User: The target is the xRRM domain of the mouse Lupus La protein homolog.

Target sequence: EGKMGCLLKFSGDLDDQTCREDLHFLFSNHGEIKWVDFARGAKEGIILFKEKAKEALEKARNANNGNLLLRNKKVTWKVLEGHAEKEALKKITDDQQESLNKWKSKGGHAGGRFKGSHVFT

Starting binder: SRLEEAQNLYELFKNGLLTDAEEVEYMIDFFSELIAELEAEGDPSLADEISFFRRVRAVARKRLAELRAAQ

A model of the two together, with the target as the first chain:
């Protein structure tokens, strides 16, 4: 996707139970999320929105009186631009392809050859 | 973990990278079986996990409908 301005970086002293679902929930009525680049335990991550990240952020802040918390922790929000935006898009694109390849290589096409829980180990 | 891998699939359904309806149907069946197995354990501590897997399945069903409408 060649869309500019759709990446939002978040960082802070995040709660250690923070997960990608928390970001989906936080923005559920403010902007459609295409991907969240975040690992449990990390203190930063990146959100790819379908549309402009600035608008999703503004809507979320307005709904929370300017105090947009993630699991009750303060977060620094920054819309990525320039070099940082390009690097993050590349990483996200690579991660998406890797996840798809992993699923296909583990027999996602095999039509029931594996028990459901096997695919996730 | 299986939650992390299921989250990856959730994201893949949302971003449109899964373009093969048969694969999506398989994934829906996979989550249906997984949910049934977890519910059969009768363990209340699994409730959040089951709820999440039901949401992943819902997004997969939406993706399947999109793929079939495009054919």
């Amino acid at each position: 996707e060649g869309k500019m301005g759709c990446l939002l970086k978040f960082s802070g002293d995040l709660d250690d139970q923070t997960c990608r679902e928390d970001l989906h929930f936080l923005f559920s009525n403010h902007g459609e999320i295409k991907w969240v680049d975040f690992a449990r335990g990390a203190k930063e991550g990146i959100i790819l929105f379908k549309e402009k990240a600035k608008e999703a952020l503004e809507k979320a802040r307005n709904a929370n009186n300017g105090n947009l918390l993630l699991r009750n922790k303060k977060v620094t929000w920054k819309v990525l631009e320039g070099h940082a935006e390009k690097e993050a898009l590349k990483k996200i694109t690579d991660d998406q392809q890797e996840s798809l390849n992993k699923w296909k290589s583990k027999g996602g096409h095999a039509g029931g050859r594996f028990k459901g829980s096997h695919v996730f180990t | 973990s299986r939650l992390e891998e299921a989250q990856n699939l959730y994201e893949l359904f949302k971003n449109g990278l899964l373009t093969d309806a048969e694969e999506v149907e398989y994934m829906i069946d996979f989550f249906s079986e997984l949910i049934a197995e977890l519910e059969a354990e009768g363990d209340p501590s699994l409730a959040d996990e089951i709820s999440f897997f039901r949401r992943v399945r819902a997004v997969a069903r939406k993706r399947l409908a999109e793929l079939r409408a495009a054919q």

Expert: All structures and binding outcomes here are predictions, with no measurements behind them.

User: What do E11M and E23M do to the binder?

Expert: Together they are predicted to strengthen binding, giving a new working design. The start has no reliable placement, but now M11 in helix 1 rests against target H24 and W35, and M23 in helix 2 against target W103. Either change could be responsible.

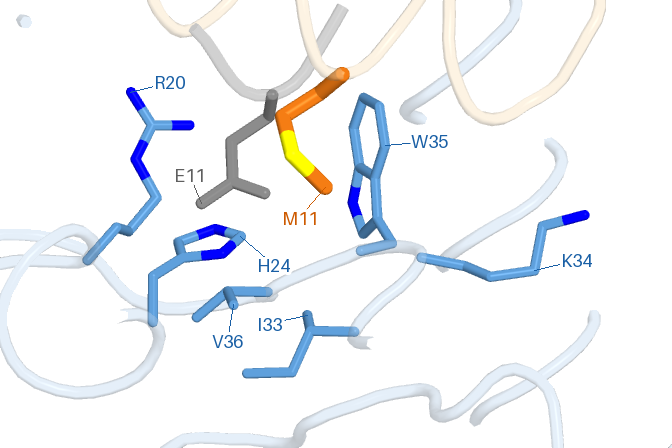
E11M near target H24 and W35, with the old side chain gray, the new one orange and target residues blue. Each close-up shows one of several predicted models, with close polar atoms joined by dashes; the description keeps to bonds found in a majority of the models.

User: What about Q7D, M11E, M23E and F30Y?

Expert: This step is predicted to boost binding greatly and is carried forward. In helix 1, D7 trades a hydrogen bond to target E21 for a salt bridge with target R40 and a backbone hydrogen bond with R20. The restored E11 hydrogen-bonds to the target's H24 and V36 backbone, and E23 pairs with its K104. Y30 makes no stable contact. Acids plausibly suit this basic surface, but the binder also shifts, and no change is isolated.

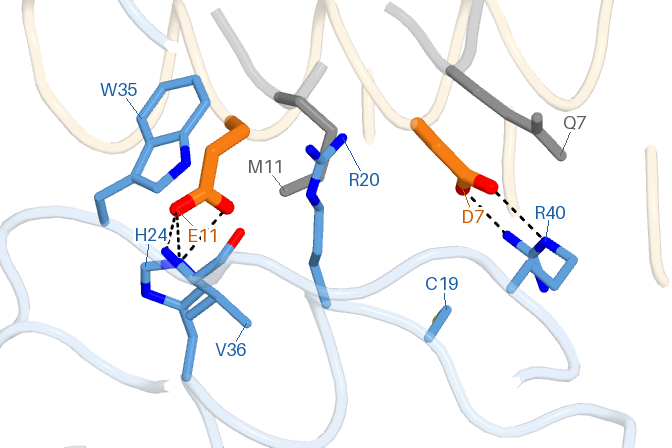
M11E and Q7D near target R20, H24, V36 and R40, with the old binder laid onto the new pose.

User: And N8D, E11M, N15D and L17F?

Expert: That variant is far less likely to bind, by the model, and is dropped. It cannot be placed reliably. Hydrogen bonds from binder N8, E11 and N15 are all at stake, as is loop residue L17's contact with target W35.

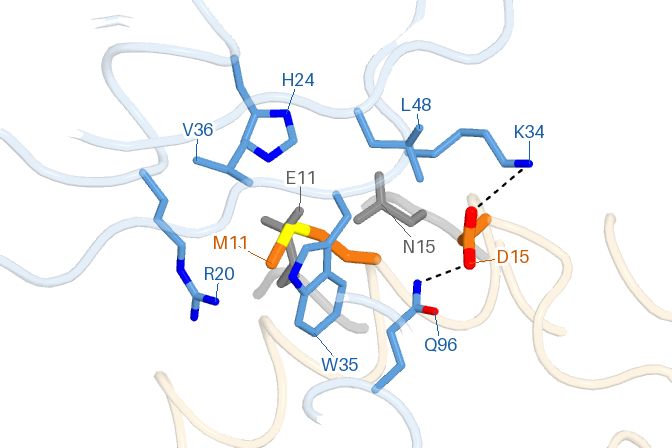
E11M and N15D near target H24, K34, W35 and V36.

User: How does Y26S fare alone?

Expert: Predicted binding is about the same, so Y26 stays. This helix 2 tyrosine only grazes target R113 and F114, and serine grazes G111 in a shifted pose, suggesting there is little to lose.

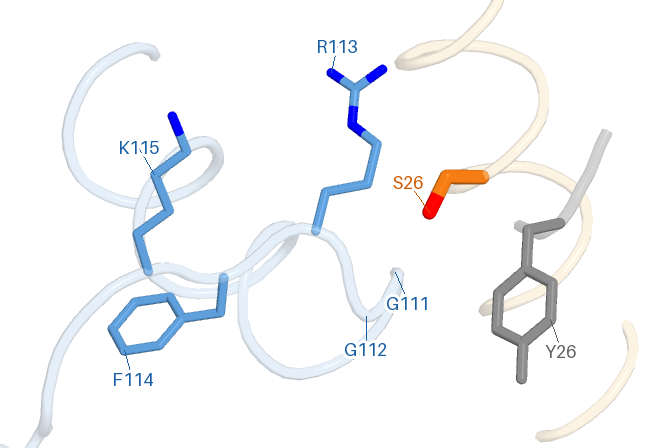
Y26S near target G111, R113 and F114.

User: What about L9H with Y26E?

Expert: Predicted binding hardly moves, and neither is kept. In helix 1, H9 only brushes target W103, where leucine packs against it. E26 gains a hydrogen bond to target H109, while binder N8 loses its bond to target R20. Gains and losses may cancel.

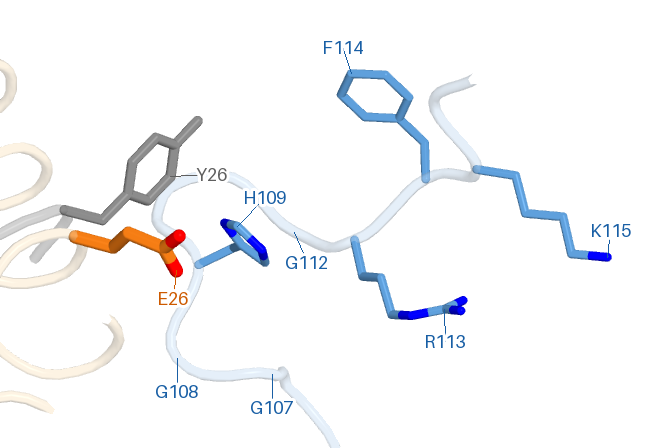
Y26E near target H109, R113 and F114.

User: And L9F, E11W, Y26A and M27W?

Expert: These are predicted to weaken binding sharply and are discarded. No dependable pose emerges. Tryptophan cannot reproduce binder E11's carboxylate hydrogen bonds, and larger rings at 9 and 27 may crowd target W103.

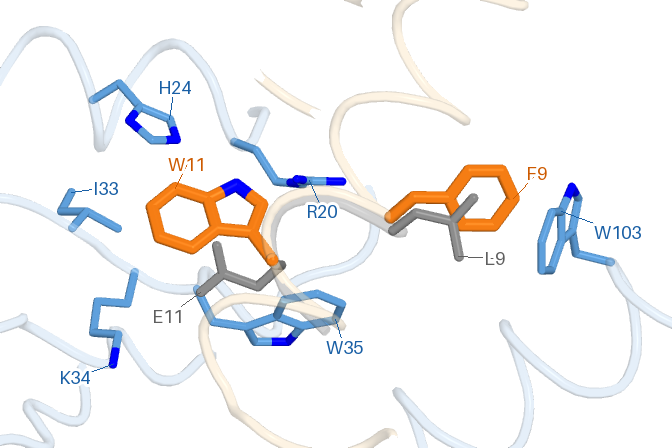
E11W and L9F near target H24, W35 and W103, with the old binder laid onto the new pose.

User: What comes of E5D, N15Y and L18F?

Expert: The design is about as likely to bind, by the model, so the working design stands. Position 5's salt bridge moves from target K106 to K102. Y15 spreads over target H24, I33, K34 and W35, and F18 over L100, W103 and K104. However, the binder shifts and its Y10 and E11 lose packing against target H24, perhaps offsetting the gains.

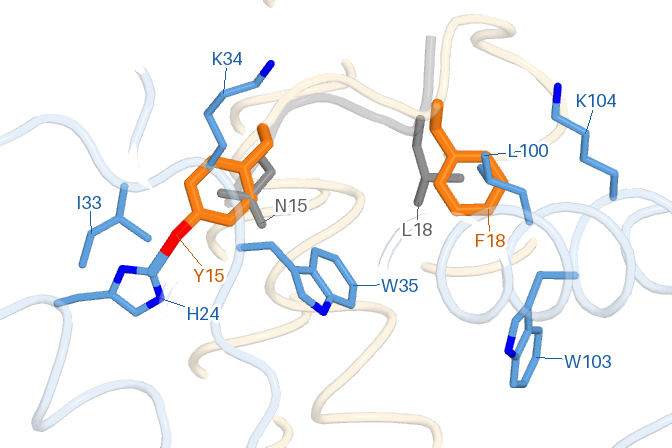
N15Y and L18F near target H24, W35, L100 and W103.

User: How about D7E, L12R, E23D and M27I?

Expert: They are predicted to diminish binding greatly and are not kept. The binder moves, and E7 holds none of D7's contacts despite its equal charge, so length may matter. R12 adds hydrogen bonds to the target's S99 and Q96 backbone, while D23 and I27 retain target K104 and W103, apparently without compensating.

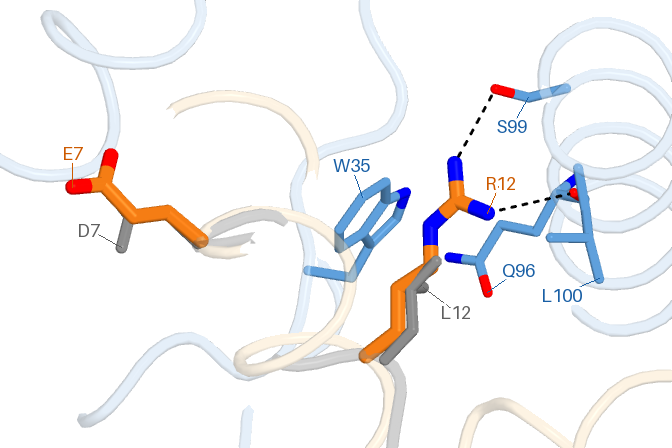
L12R and D7E with target W35, Q96 and S99, the old binder laid onto the new pose.

User: And L3D, L9I, L18V and E23Q?

Expert: By the model, this variant is much less likely to bind, and it is set aside. In a shifted pose, D3 loses leucine's packing against target R40, V18 slips off target W103, and neutral Q23 swaps the salt bridge with target K104 for backbone hydrogen bonds. I9 still meets target W103. Any of the losses could contribute.

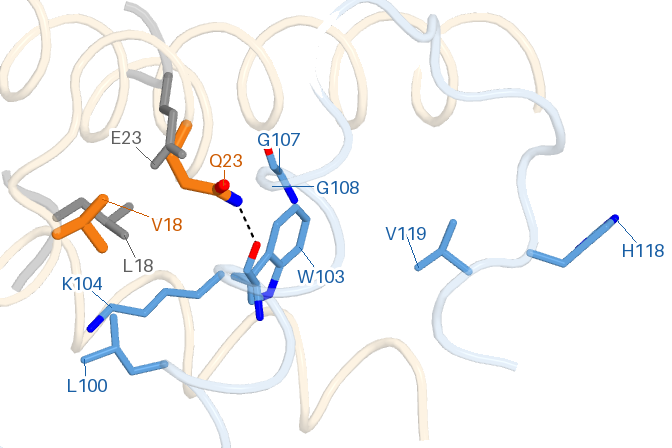
E23Q and L18V near target L100, W103, K104 and G107.

User: What does D7Y do alone?

Expert: It is predicted to weaken binding greatly, so D7 stays. Tyrosine lies against target R20 and E21 and hydrogen-bonds to the E21 backbone, but cannot form the salt bridge with target R40, and the binder shifts. This suggests that the short acid anchors helix 1.

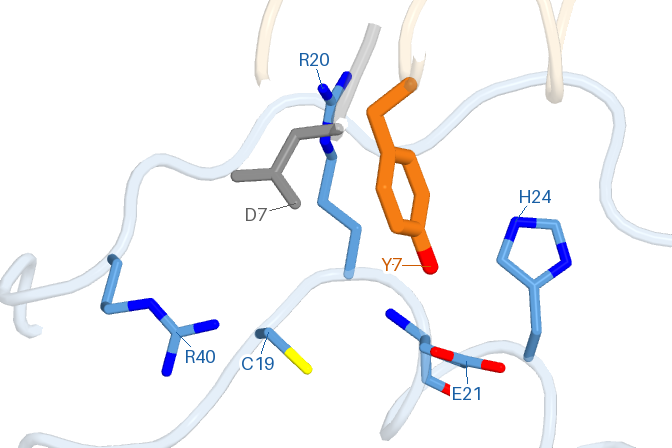
D7Y near target R20, E21 and R40.

User: What about N8W, L9I, Y10R and M27Y?

Expert: This step is predicted to diminish binding severely and is dropped. With no trustworthy placement, the cause is unclear. Removing binder Y10's ring from target E21 and H24 may hurt, as may extra bulk at 8 and 27.

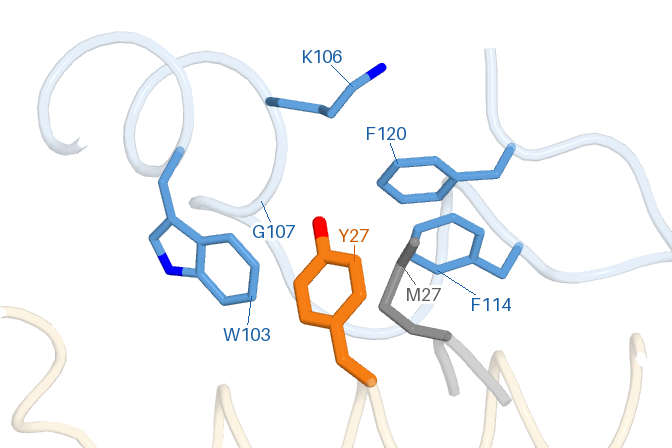
M27Y near target W103, K106 and F114.

User: And F13L?

Expert: It is predicted to boost binding and joins the working design. Neither side chain at this helix 1 position contacts the target steadily, so direct contacts do not explain the gain. The smaller residue may let its neighbours settle differently: binder Y26 now meets target W103, while L18 loosens.

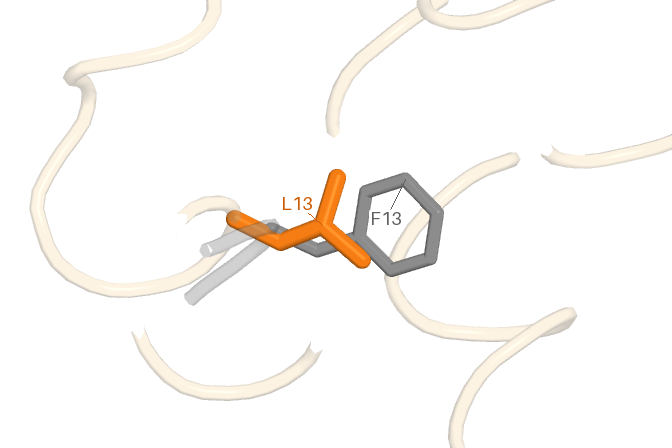
F13L, with no target residue close enough to draw.

User: What happens with L18A?

Expert: The design becomes less likely to bind, by the model, so this step is not kept. The loop leucine lightly touches target L100 and W103, whereas alanine makes no lasting contact. Binder L3 also leaves target R40, so the cost may be partly indirect.

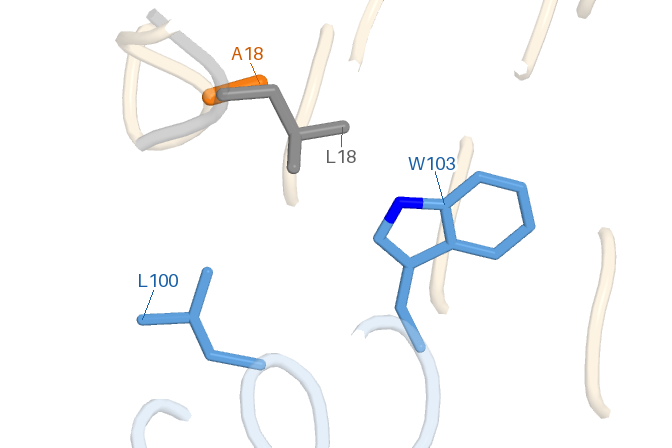
L18A near target L100 and W103.

User: How do D7Q and K14A fare?

Expert: The pair is predicted to weaken binding drastically and is discarded. The binder has no reliable pose. Glutamine lacks the charge that pairs with target R40, and alanine removes the long side chain resting on target H24. Both may matter.

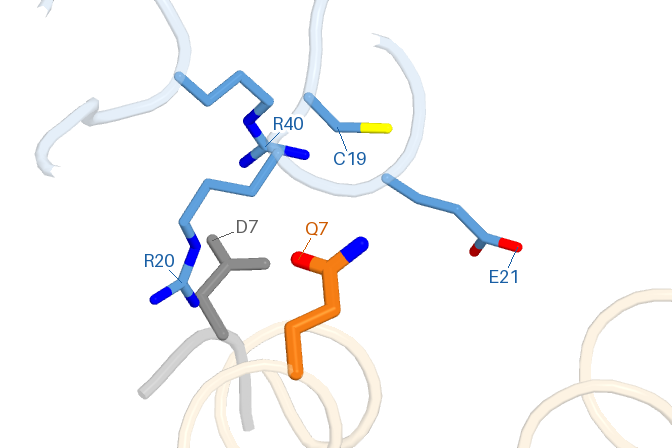
D7Q near target R20, E21 and R40.

User: And L3D, E5Y and N8Y?

Expert: These are predicted to diminish binding steeply, leaving the working design as it is. D3 again loses target R40. Y5 packs against target K102 and K106 but gives up the K106 salt bridge, and Y8 exchanges a hydrogen bond to target R20 for packing against W35 and S99. The rings seem not to repay those losses.

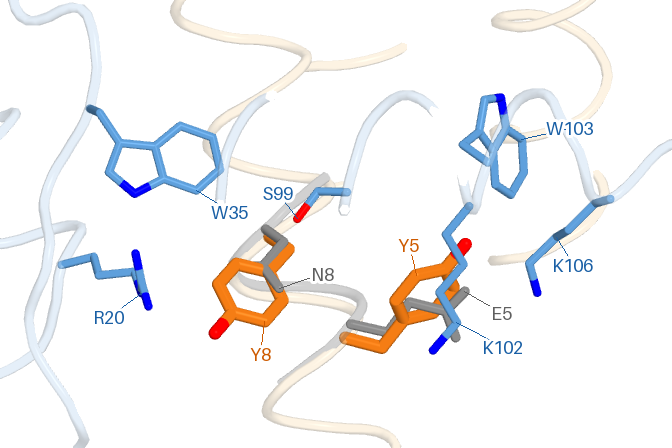
N8Y and E5Y near target W35, S99, K102 and K106.

User: What about N8E, L9H and L18A?

Expert: Together they are predicted to strengthen binding, and all are kept. E8 replaces the hydrogen bond to target R20 with a salt bridge to K102. H9 lies against target W103 and K106, and A18 now reaches W103. The new charge pair is a plausible cause, since L18A alone fares worse and L9H appears in a neutral step, but no variant isolates it.

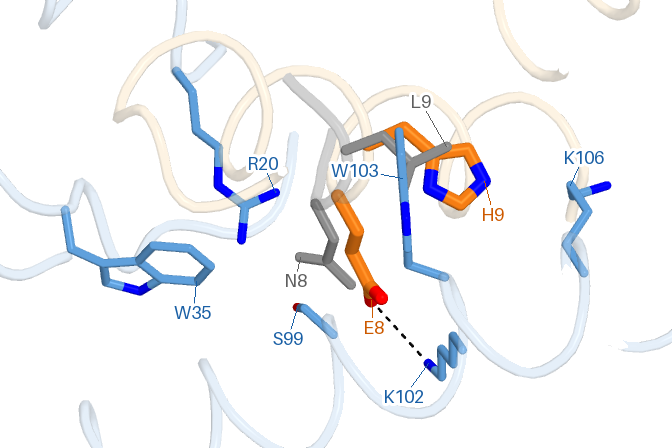
N8E and L9H near target R20, K102, W103 and K106.

User: Which design ranks best overall?

Expert: The working design carrying Q7D, N8E, L9H, F13L, L18A and F30Y, which by the model is far more likely to bind than the start.

Final binder: SRLEEADEHYELLKNGLATDAEEVEYMIDYFSELIAELEAEGDPSLADEISFFRRVRAVARKRLAELRAAQ

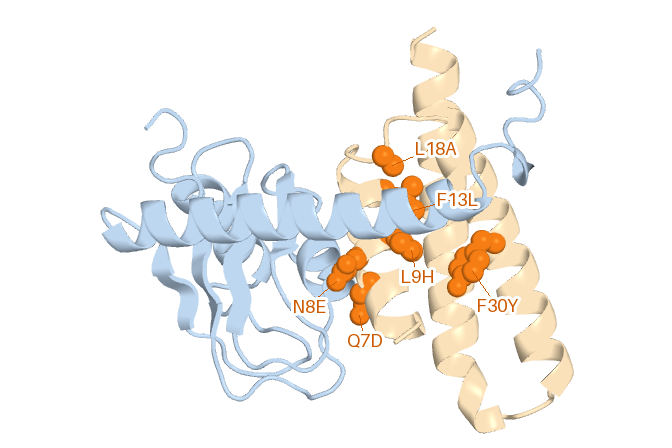
The whole final complex, with the target pale blue, the binder pale orange and side chains that differ from the start as orange spheres.

User: What does this target want from a binder?

Expert: The predictions favor acids facing its basic residues: binder D7 at target R40 has the clearest support, alongside E5 at K106, E8 at K102 and E23 at K104. Binder E11 supplies hydrogen bonds to the target's H24 and V36 backbone.

Around these, they favor leucine at binder position 3 against target R40, tyrosine at 10 against H24, leucines at 12 and 17 against W35, and moderately sized residues at 9, 13 and 27 around W103. Binder position 26 tolerates variety.

They argue against replacing D7, even with glutamate. Aspartate at 3 and large aromatics at 8, 11 or 27 also look unfavorable, though those appear only alongside other changes.